The site on RNA polymerase subunit sigma-70 from Pseudomonadota posed a mixed chemical problem: its largely helical surface placed leucine, valine and isoleucine side chains among charged arginines. A binder had to cover nonpolar surface while accommodating charged groups, which are costly to remove from water. All structures and effects described here were computed, and real binding may differ.

Target sequence: MSDTDPRAQIISLLPRLRRFAHGLTRDGQQADDLVQSACLKALERWHQYQADTNLASWMFRIVQTTWLDEYRARQRHKTDANSDALPEQTGEDGRQVVERRSELRAVRDALQRLPQDQREVLMLVTVDGLTYQEAAQALGIPAGTVMSRLARARIKLANALSGKGD

The starting design was an 81-residue minibinder with three helices: DDDDDDDDDDDDDDDDADLAALLAGDPEIVTYLDRLVKLLFELRDAQDQGDPEAIAKILQLLYSLFQELIRMMKEHAEAQQ

This is the structural model for those sequences.
């Protein structure tokens, strides 16, 4: 009833959209910009949204395609800054636990090394809680592909947990 | 999707098959792994919000979860020998 207003529905999704965008951009400022761009596109395209479908999947699709368009534009203009997105380890997450910090770093590094398509399914299913079908709709891929990508992502993370320090 | 092994160990393909079997056969390990991943993203959110109480709580949960997950994976690997 009161949730049919597109602005209200989009606002309710913002924390989830930002978290997904942050996983794509690996930068909080870029994630905020991406979410803003995606929301503007969603409002512009609202007439295309089919109310009997999952709104979150539709919004995630817009975020993902917006990011992909921006990524492709950056590749066409190739600059010497192509190796950016290397997060500095300020190491202030848990100063009192050195062993925890080192182990945490190994898993974070593995997450950052995941192929983009595997990281996307992990974030939508594992982190956000979408079903395989909802994630498939959000990414425009078959549900079986969601399942196989998620399985491969988990193998890479389990490998990193087993003490392999790549 | 590249099939590049992270290390040039000849047994990495066998290790991936062992890990795949582990994850397929032990839903508790998958559950703990998924919780670990989710907590790492929640930690990032808490750091962005400047919430030191949430950061400390999440780090404690991560420590406990990480230790249990490693123990379960080692225990499973030994049971498969």
């Amino acid at each position: 009833m009161s949730d049919t207003d597109p602005r209200a529905q989009i606002i309710s999704l913002l924390p989830r959209l930002r978290r997904f965008a942050h996983g794509l951009t690996r930068d909080g400022q870029q994630a905020d910009d991406l979410v803003q761009s995606a929301c503007l596109k969603a409002l512009e395209r609202w007439h295309q949204y089919q109310a009997d479908t999952n709104l979150a999947s539709w919004m995630f699709r817009i975020v993902q395609t917006t990011w992909l368009d921006e990524y492709r534009a950056r590749q066409r203009h190739k600059t010497d800054a192509n190796s950016d997105a290397l997060p500095e380890q300020t190491g202030e997450d848990g100063r009192q636990v050195v062993e925890r910090r080192s182990e945490l770093r190994a898993v974070r590094d593995a997450l950052q090394r995941l192929p983009q398509d595997q990281r996307e399914v992990l974030m939508l299913v594992t982190v956000d809680g979408l079903t395989y079908q909802e994630a498939a709709q959000a990414l425009g891929i078959p549900a079986g592909t969601v399942m196989s990508r998620l399985a491969r992502a988990r193998i890479k993370l389990a490998n990193a947990l087993s003490g392999k320090g790549d | 999707d590249d099939d590049d092994d992270d290390d040039d160990d000849d047994d990495d393909d066998d290790d991936d098959a062992d890990l795949a079997a582990l994850l397929a056969g032990d839903p508790e390990i998958v559950t703990y792994l998924d919780r670990l991943v989710k907590l790492l993203f929640e930690l990032r959110d808490a750091q962005d919000q400047g919430d030191p109480e949430a950061i400390a709580k999440i780090l404690q949960l991560l420590y406990s979860l990480f230790q249990e997950l490693i123990r379960m994976m080692k225990e499973h690997a030994e049971a498969q020998q």

## Variant 1: position 45

Our model suggested that glutamate in place of the binder's Asp45 did not affect recognition of the target. Both acids formed a salt bridge from helix 2 to target Arg19, so the pairing apparently tolerated an extra methylene group. Aspartate was retained.

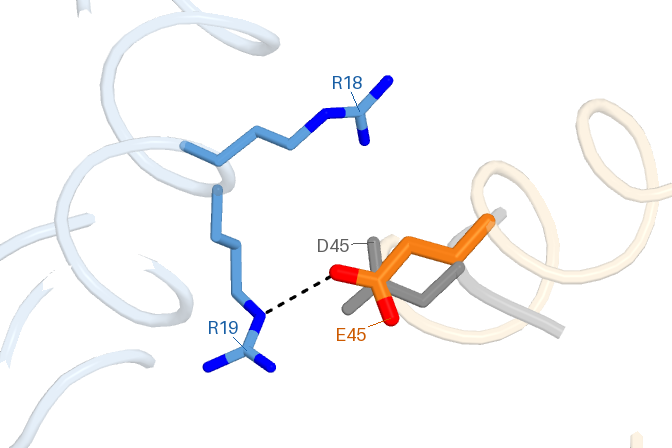
Glutamate in place of Asp45 near target Arg18 and Arg19, with the old side chain gray, the new one orange and target residues blue. Only one of the repeated predictions is pictured each time, with dashes for its possible hydrogen bonds; the text counts only contacts that most of the models share.

## Variant 2: position 47

The predicted effect of phenylalanine in place of the binder's Gln47 was negative. The helix 2 glutamine had no consistent partner, whereas the ring lay against target Gly94, Arg95 and Val98, and the binder shifted. That displacement may have cost more than the added packing supplied. The swap was dropped.

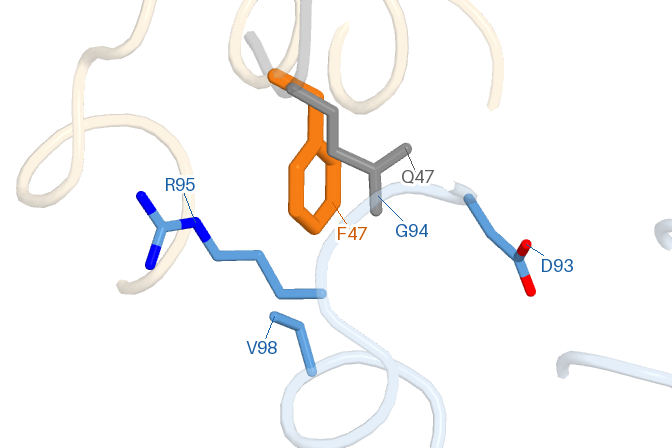
Phenylalanine in place of Gln47, with target Asp93, Gly94, Arg95 and Val98.

## Variant 3: position 23

The computed binding outcome for phenylalanine in place of the binder's Leu23, relative to the best design so far, was a loss. The ring kept leucine's contacts with target Arg154 and Ile155 and added Ala158, but binder Ala20 lost Ile155. Its bulk may have disturbed the seating of helix 1, and leucine stayed.

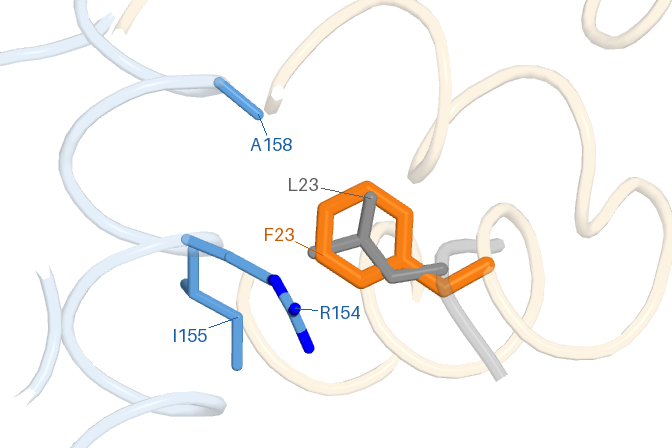
Phenylalanine in place of Leu23, with target Arg154, Ile155 and Ala158.

## Variant 4: position 66

Our model suggested that isoleucine in place of the binder's Phe66 enhanced recognition of the target. This helix 3 position still met target Glu103 and Leu161 and now reached Leu104, while binder Ile70 gained contact with Glu103. The smaller, branched side chain probably let the helices fit together more closely. This variant became the best design so far.

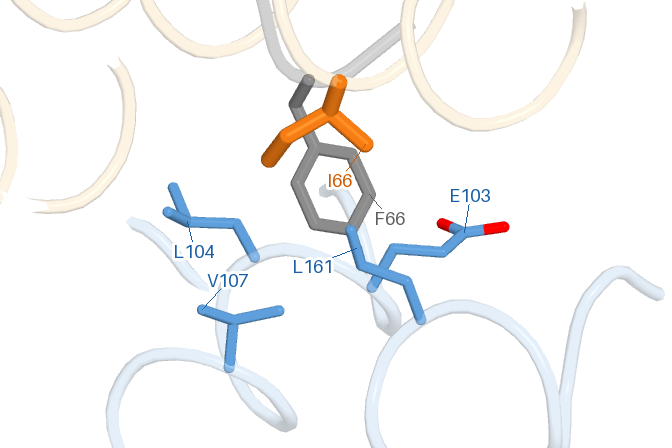
Isoleucine in place of Phe66, with target Glu103, Leu104, Val107 and Leu161.

## Variant 5: positions 1, 34 and 40

With asparagine in place of the binder's Asp1, leucine in place of Asp34 and alanine in place of Leu40, the predicted effect on binding was strongly negative. No reliable binding arrangement emerged, and the variant was discarded.

Asp1, in the terminal loop, had no steady partner. On helix 2, Asp34 had formed a hydrogen bond to target Thr126 and a salt bridge with Arg154, neither available to a leucine side chain. Binder Leu40 had covered target Val107, Arg108 and Leu111, a patch alanine would struggle to fill. Either helix 2 swap could have been responsible.

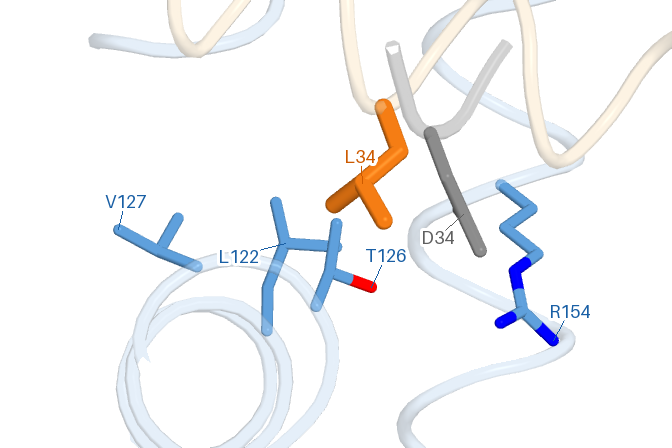
Leucine in place of Asp34, overlaid on the earlier design's pose, with target Leu122, Thr126, Val127 and Arg154.

## Variant 6: positions 33, 44 and 69

For valine in place of the binder's Leu33, glutamine in place of Arg44 and phenylalanine in place of Leu69, the modelled binding outcome was a loss against the best design so far. On the target, valine added Leu157 to an Arg154 contact, glutamine rested against His22, which arginine had only grazed, and phenylalanine reached Ala158 as well as Leu161.

Binder Lys38 and Phe41 also gained partners, although Met73 lost target Ala158. These contacts did not clearly explain the decline, and none of the swaps was kept.

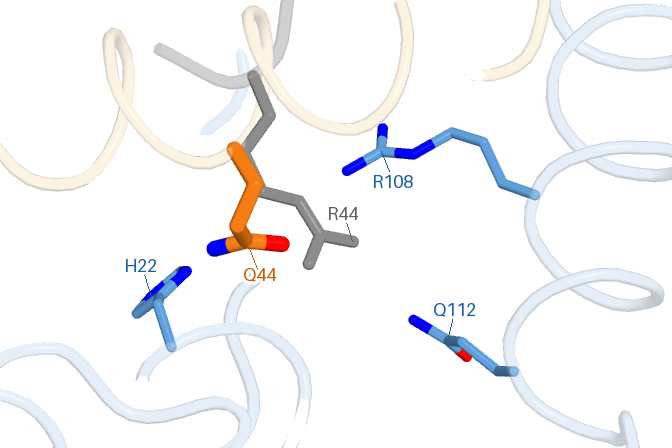
Glutamine in place of Arg44, with target His22, Arg108 and Gln112.

## Variant 7: positions 34, 37 and 38

Our model suggested that histidine in place of the binder's Asp34, threonine in place of Val37 and arginine in place of Lys38 together severely hindered recognition. The binder could not be placed with confidence, and the set was rejected.

Histidine removed the negative charge facing target Arg154, and threonine introduced a hydroxyl where valine had met target Leu122 and Thr126. Lys38 had only skimmed the target. Both variants lacking Asp34 had now lost a defined pose, which implicated that residue without isolating it.

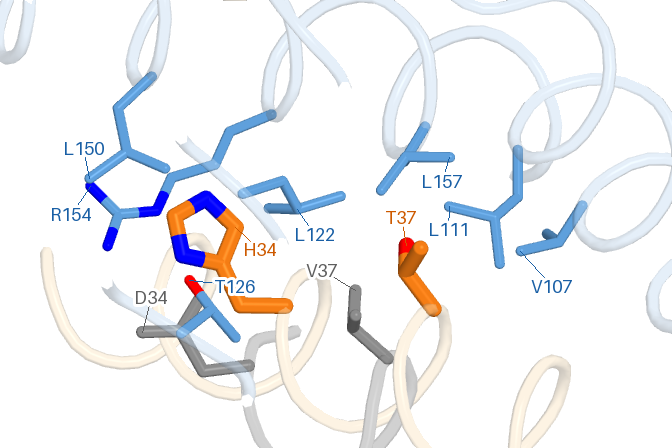
Threonine in place of Val37 and histidine in place of Asp34, overlaid on the earlier design's pose, with target residues including Leu122, Thr126 and Arg154.

## Variant 8: position 69

The predicted effect of serine in place of the binder's Leu69 was strongly negative. Leucine on helix 3 had rested against target Leu161, which serine scarcely reached. Binder Met73 picked up that contact, apparently without compensating. This single swap suggested a need for a sizeable nonpolar side chain here, and leucine was retained.

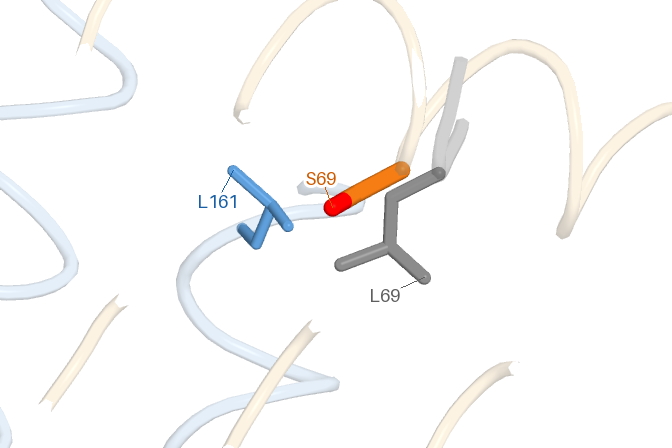
Serine in place of Leu69, with target Leu161.

## Variant 9: positions 30, 63 and 70

For aspartate in place of the binder's Val30, isoleucine in place of Tyr63 and phenylalanine in place of Ile70, the computed binding outcome was a large loss against the best design so far. Aspartate, on helix 2, added a salt bridge to valine's packing against target Arg154. However, position 63 lost target Arg101 and Leu104, and position 70 gave up Glu103 for glancing contact with Leu161 and Ser162.

Binder Leu23 also lost target Arg154 and Ile155, and Leu19 lost Ala158, suggesting that helix 1 had loosened. The variant was dropped.

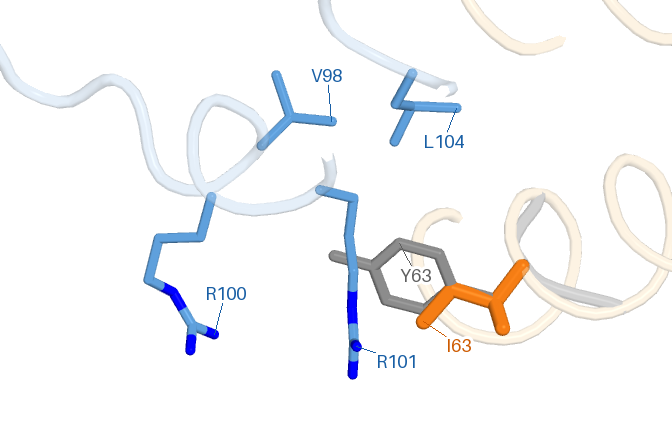
Isoleucine in place of Tyr63, with target Val98, Arg100, Arg101 and Leu104.

## Variant 10: positions 30, 63 and 70

Our model suggested that aspartate in place of the binder's Val30, methionine in place of Tyr63 and tyrosine in place of Ile70 together greatly hindered recognition. Aspartate again paired with target Arg154, methionine met Arg100 instead of Arg101 and Leu104, and tyrosine lost Glu103 while only brushing Leu161.

Variants 9 and 10 shared an acid at binder position 30 and a ring at 70. Burying the charge or accommodating the ring may have been costly, but the two were never separated. These swaps were also discarded.

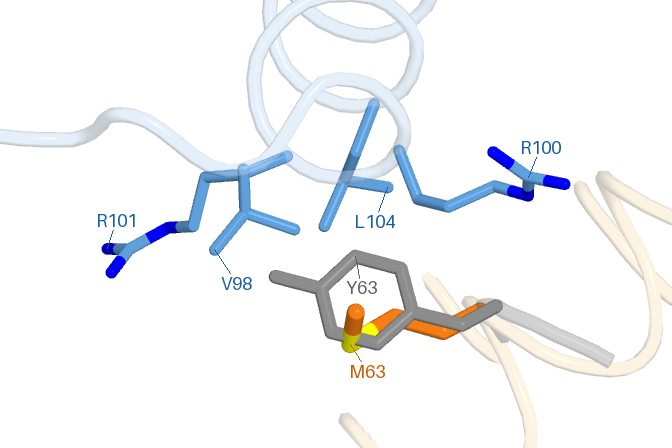
Methionine in place of Tyr63, with target Val98, Arg100, Arg101 and Leu104.

## Variant 11: positions 20, 37 and 44

With aspartate in place of the binder's Ala20, isoleucine in place of Val37 and leucine in place of Arg44, the expected effect on binding was neutral. On the target, aspartate largely withdrew from Ile155, isoleucine added Leu157 to Leu122 and Thr126, and leucine met Arg108 instead of grazing His22.

The binder shifted, its Leu36 and Lys38 gaining contacts while Ile66 lost target Glu103. Gains and losses may have cancelled, and the best design so far stood.

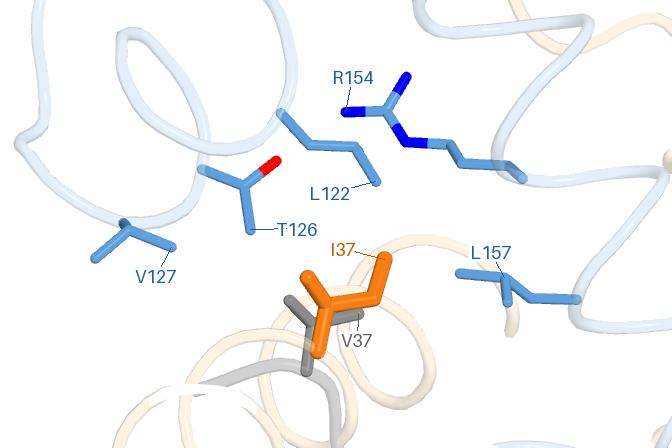
Isoleucine in place of Val37, with target Leu122, Thr126, Val127, Arg154 and Leu157.

## Variant 12: positions 19, 66 and 74

For aspartate in place of the binder's Leu19, leucine in place of Ile66 and serine in place of Lys74, the predicted binding outcome was a loss against the best design so far. Position 66 kept its partners, and position 74 had no steady partner before or after.

Aspartate gave up leucine's packing on target Ile155, Ala158 and Asn159 and merely grazed Lys164. That made it the likeliest cause, despite new contacts from binder Leu40, Phe41 and Ile55. The set was not kept.

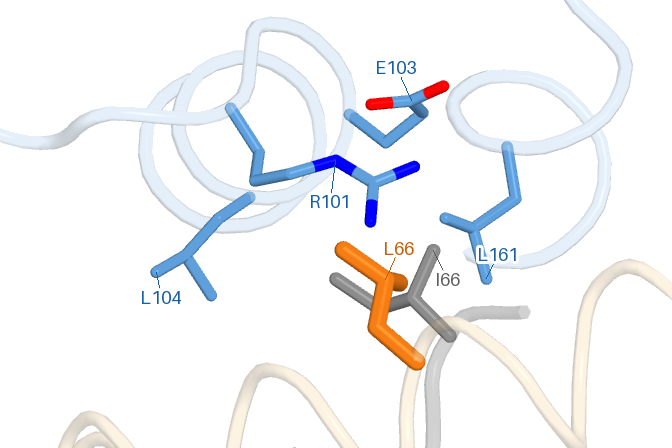
Leucine in place of Ile66, with target Arg101, Glu103, Leu104 and Leu161.

## Variant 13: positions 1, 67 and 69

Our model suggested that glycine in place of the binder's Asp1, proline in place of Gln67 and isoleucine in place of Leu69 left recognition essentially unchanged. Position 1 remained uninvolved, and position 67 traded a marginal contact with target Arg101 for one with Arg100, with no evident penalty for proline's tendency to disrupt helices.

Isoleucine preserved the packing on target Leu161, consistent with a preference for medium-sized aliphatic side chains there. The swaps were not adopted.

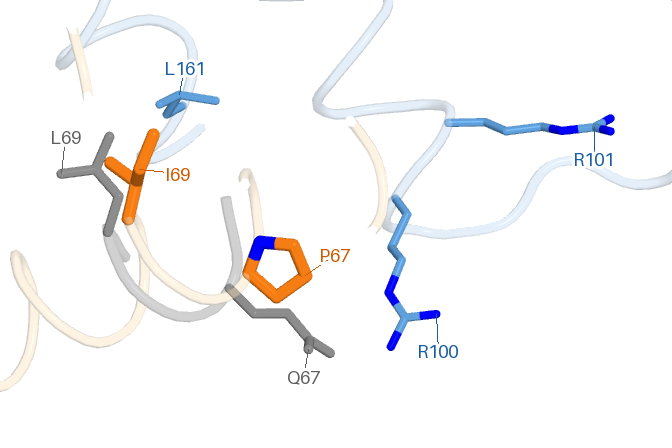
Isoleucine in place of Leu69 and proline in place of Gln67, with target Arg100, Arg101 and Leu161.

## Variant 14: positions 7, 19 and 41

With valine in place of the binder's Asp7, threonine in place of Leu19 and isoleucine in place of Phe41, the predicted effect on binding was positive. Loop position 7 had no steady partner in either form. Threonine lost target Ala158 but kept Ile155 and hydrogen-bonded to Asn159, as binder Asp16 now did too.

On helix 2, isoleucine retained target Met123 and Val127 and exchanged Leu111 for Arg19, while binder Leu36 gained target Leu161. Smaller side chains may have improved the fit, though no single swap could be credited. All three were carried forward as the best design so far.

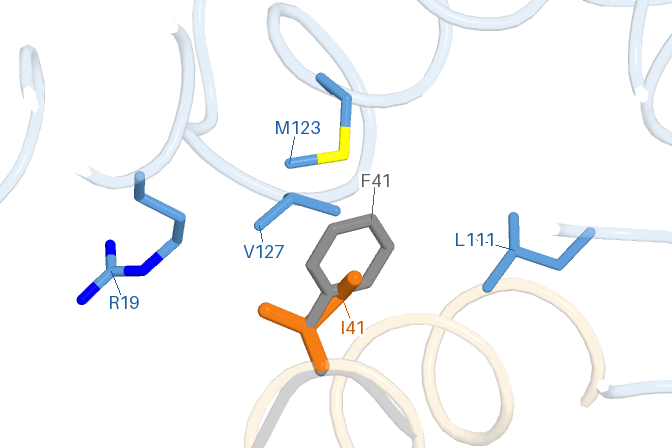
Isoleucine in place of Phe41, with target Arg19, Leu111, Met123 and Val127.

## Variant 15: position 19

The modelled binding outcome for isoleucine in place of the binder's Thr19, relative to the best design so far, was a wash. Isoleucine kept target Ile155 but lost the hydrogen bond to Asn159, and contacts from binder Leu36 and Gln67 lapsed. That bond therefore seemed dispensable, with packing on Ile155 the more relevant feature. Threonine stayed.

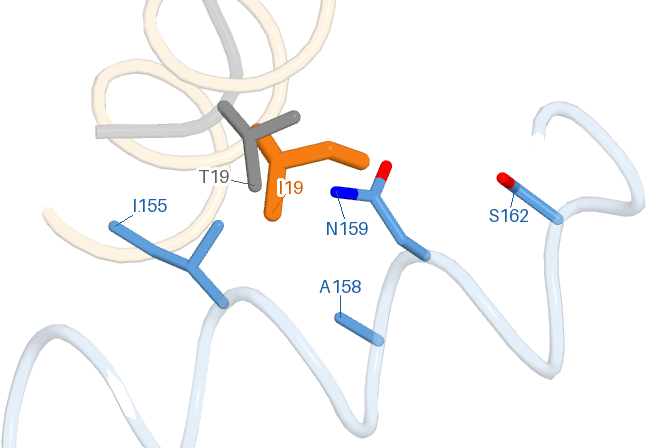
Isoleucine in place of Thr19, with target Ile155, Ala158, Asn159 and Ser162.

## Variant 16: position 63

Our model suggested that glutamate in place of the binder's Tyr63 did not appreciably affect recognition. The ring's contacts with target Arg101 and Leu104 disappeared, as did binder Gln67's contact with Arg101, and glutamate found no steady partner. The ring thus appeared to contribute little, pointing toward positions 30 and 70 as the trouble in variants 9 and 10. Tyrosine was retained.

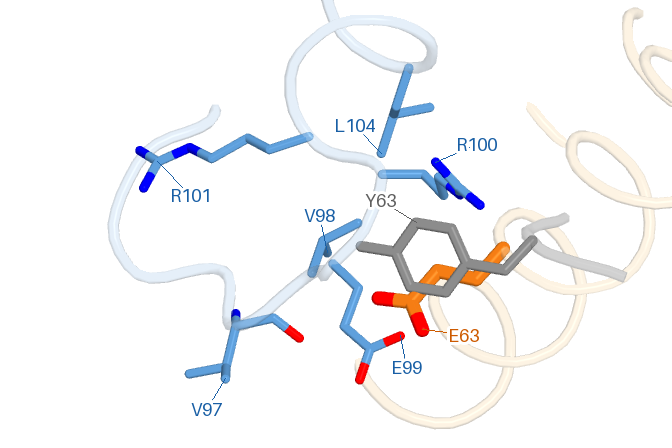
Glutamate in place of Tyr63, with target residues including Arg100, Arg101 and Leu104.

## What the predictions favored

Variant 14 was the best design overall, with a confidently modelled interface and far better predicted binding than the start. It carried valine in place of the binder's Asp7, threonine in place of Leu19, and isoleucine in place of both Phe41 and Phe66.

Final sequence: DDDDDDVDDDDDDDDDADTAALLAGDPEIVTYLDRLVKLLIELRDAQDQGDPEAIAKILQLLYSLIQELIRMMKEHAEAQQ

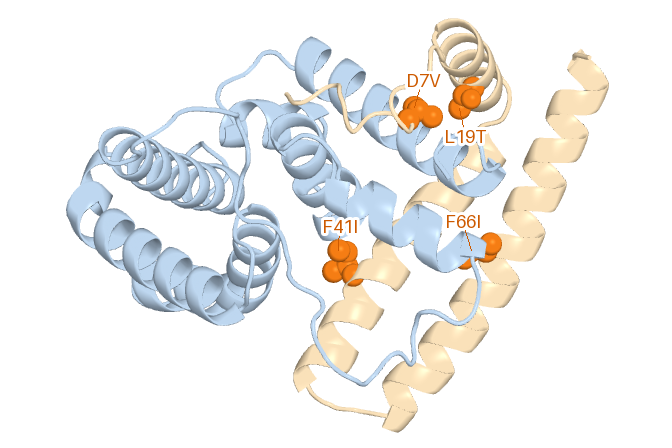
The final complex, with the target pale blue, the binder pale orange and side chains differing from the start shown as orange spheres.

The predictions favored medium-sized aliphatic side chains across the interface. Single swaps gave the clearest evidence: binder Ile66 against target Leu104 and Leu161, Leu69 against Leu161, and Leu23 against Arg154 and Ile155. Grouped swaps supported binder Val37, Leu40 and Ile41 over the target surface formed by Val107, Leu111, Leu122, Met123 and Val127. Binder position 19 accepted threonine or isoleucine against target Ile155, and position 63 was permissive.

Among polar contacts, the predictions favored keeping binder Asp34 against target Thr126 and Arg154, although it was never changed alone, and either acid at position 45 served target Arg19. They disfavored phenylalanine at binder positions 23, 47 and 66 and serine at 69. Less certainly, they argued against aspartate at 19 or 30, aromatic rings at 70, and a small or polar residue at 40 or 37, respectively. Added contacts, even a salt bridge, did not reliably improve predicted binding, particularly when existing packing was disturbed.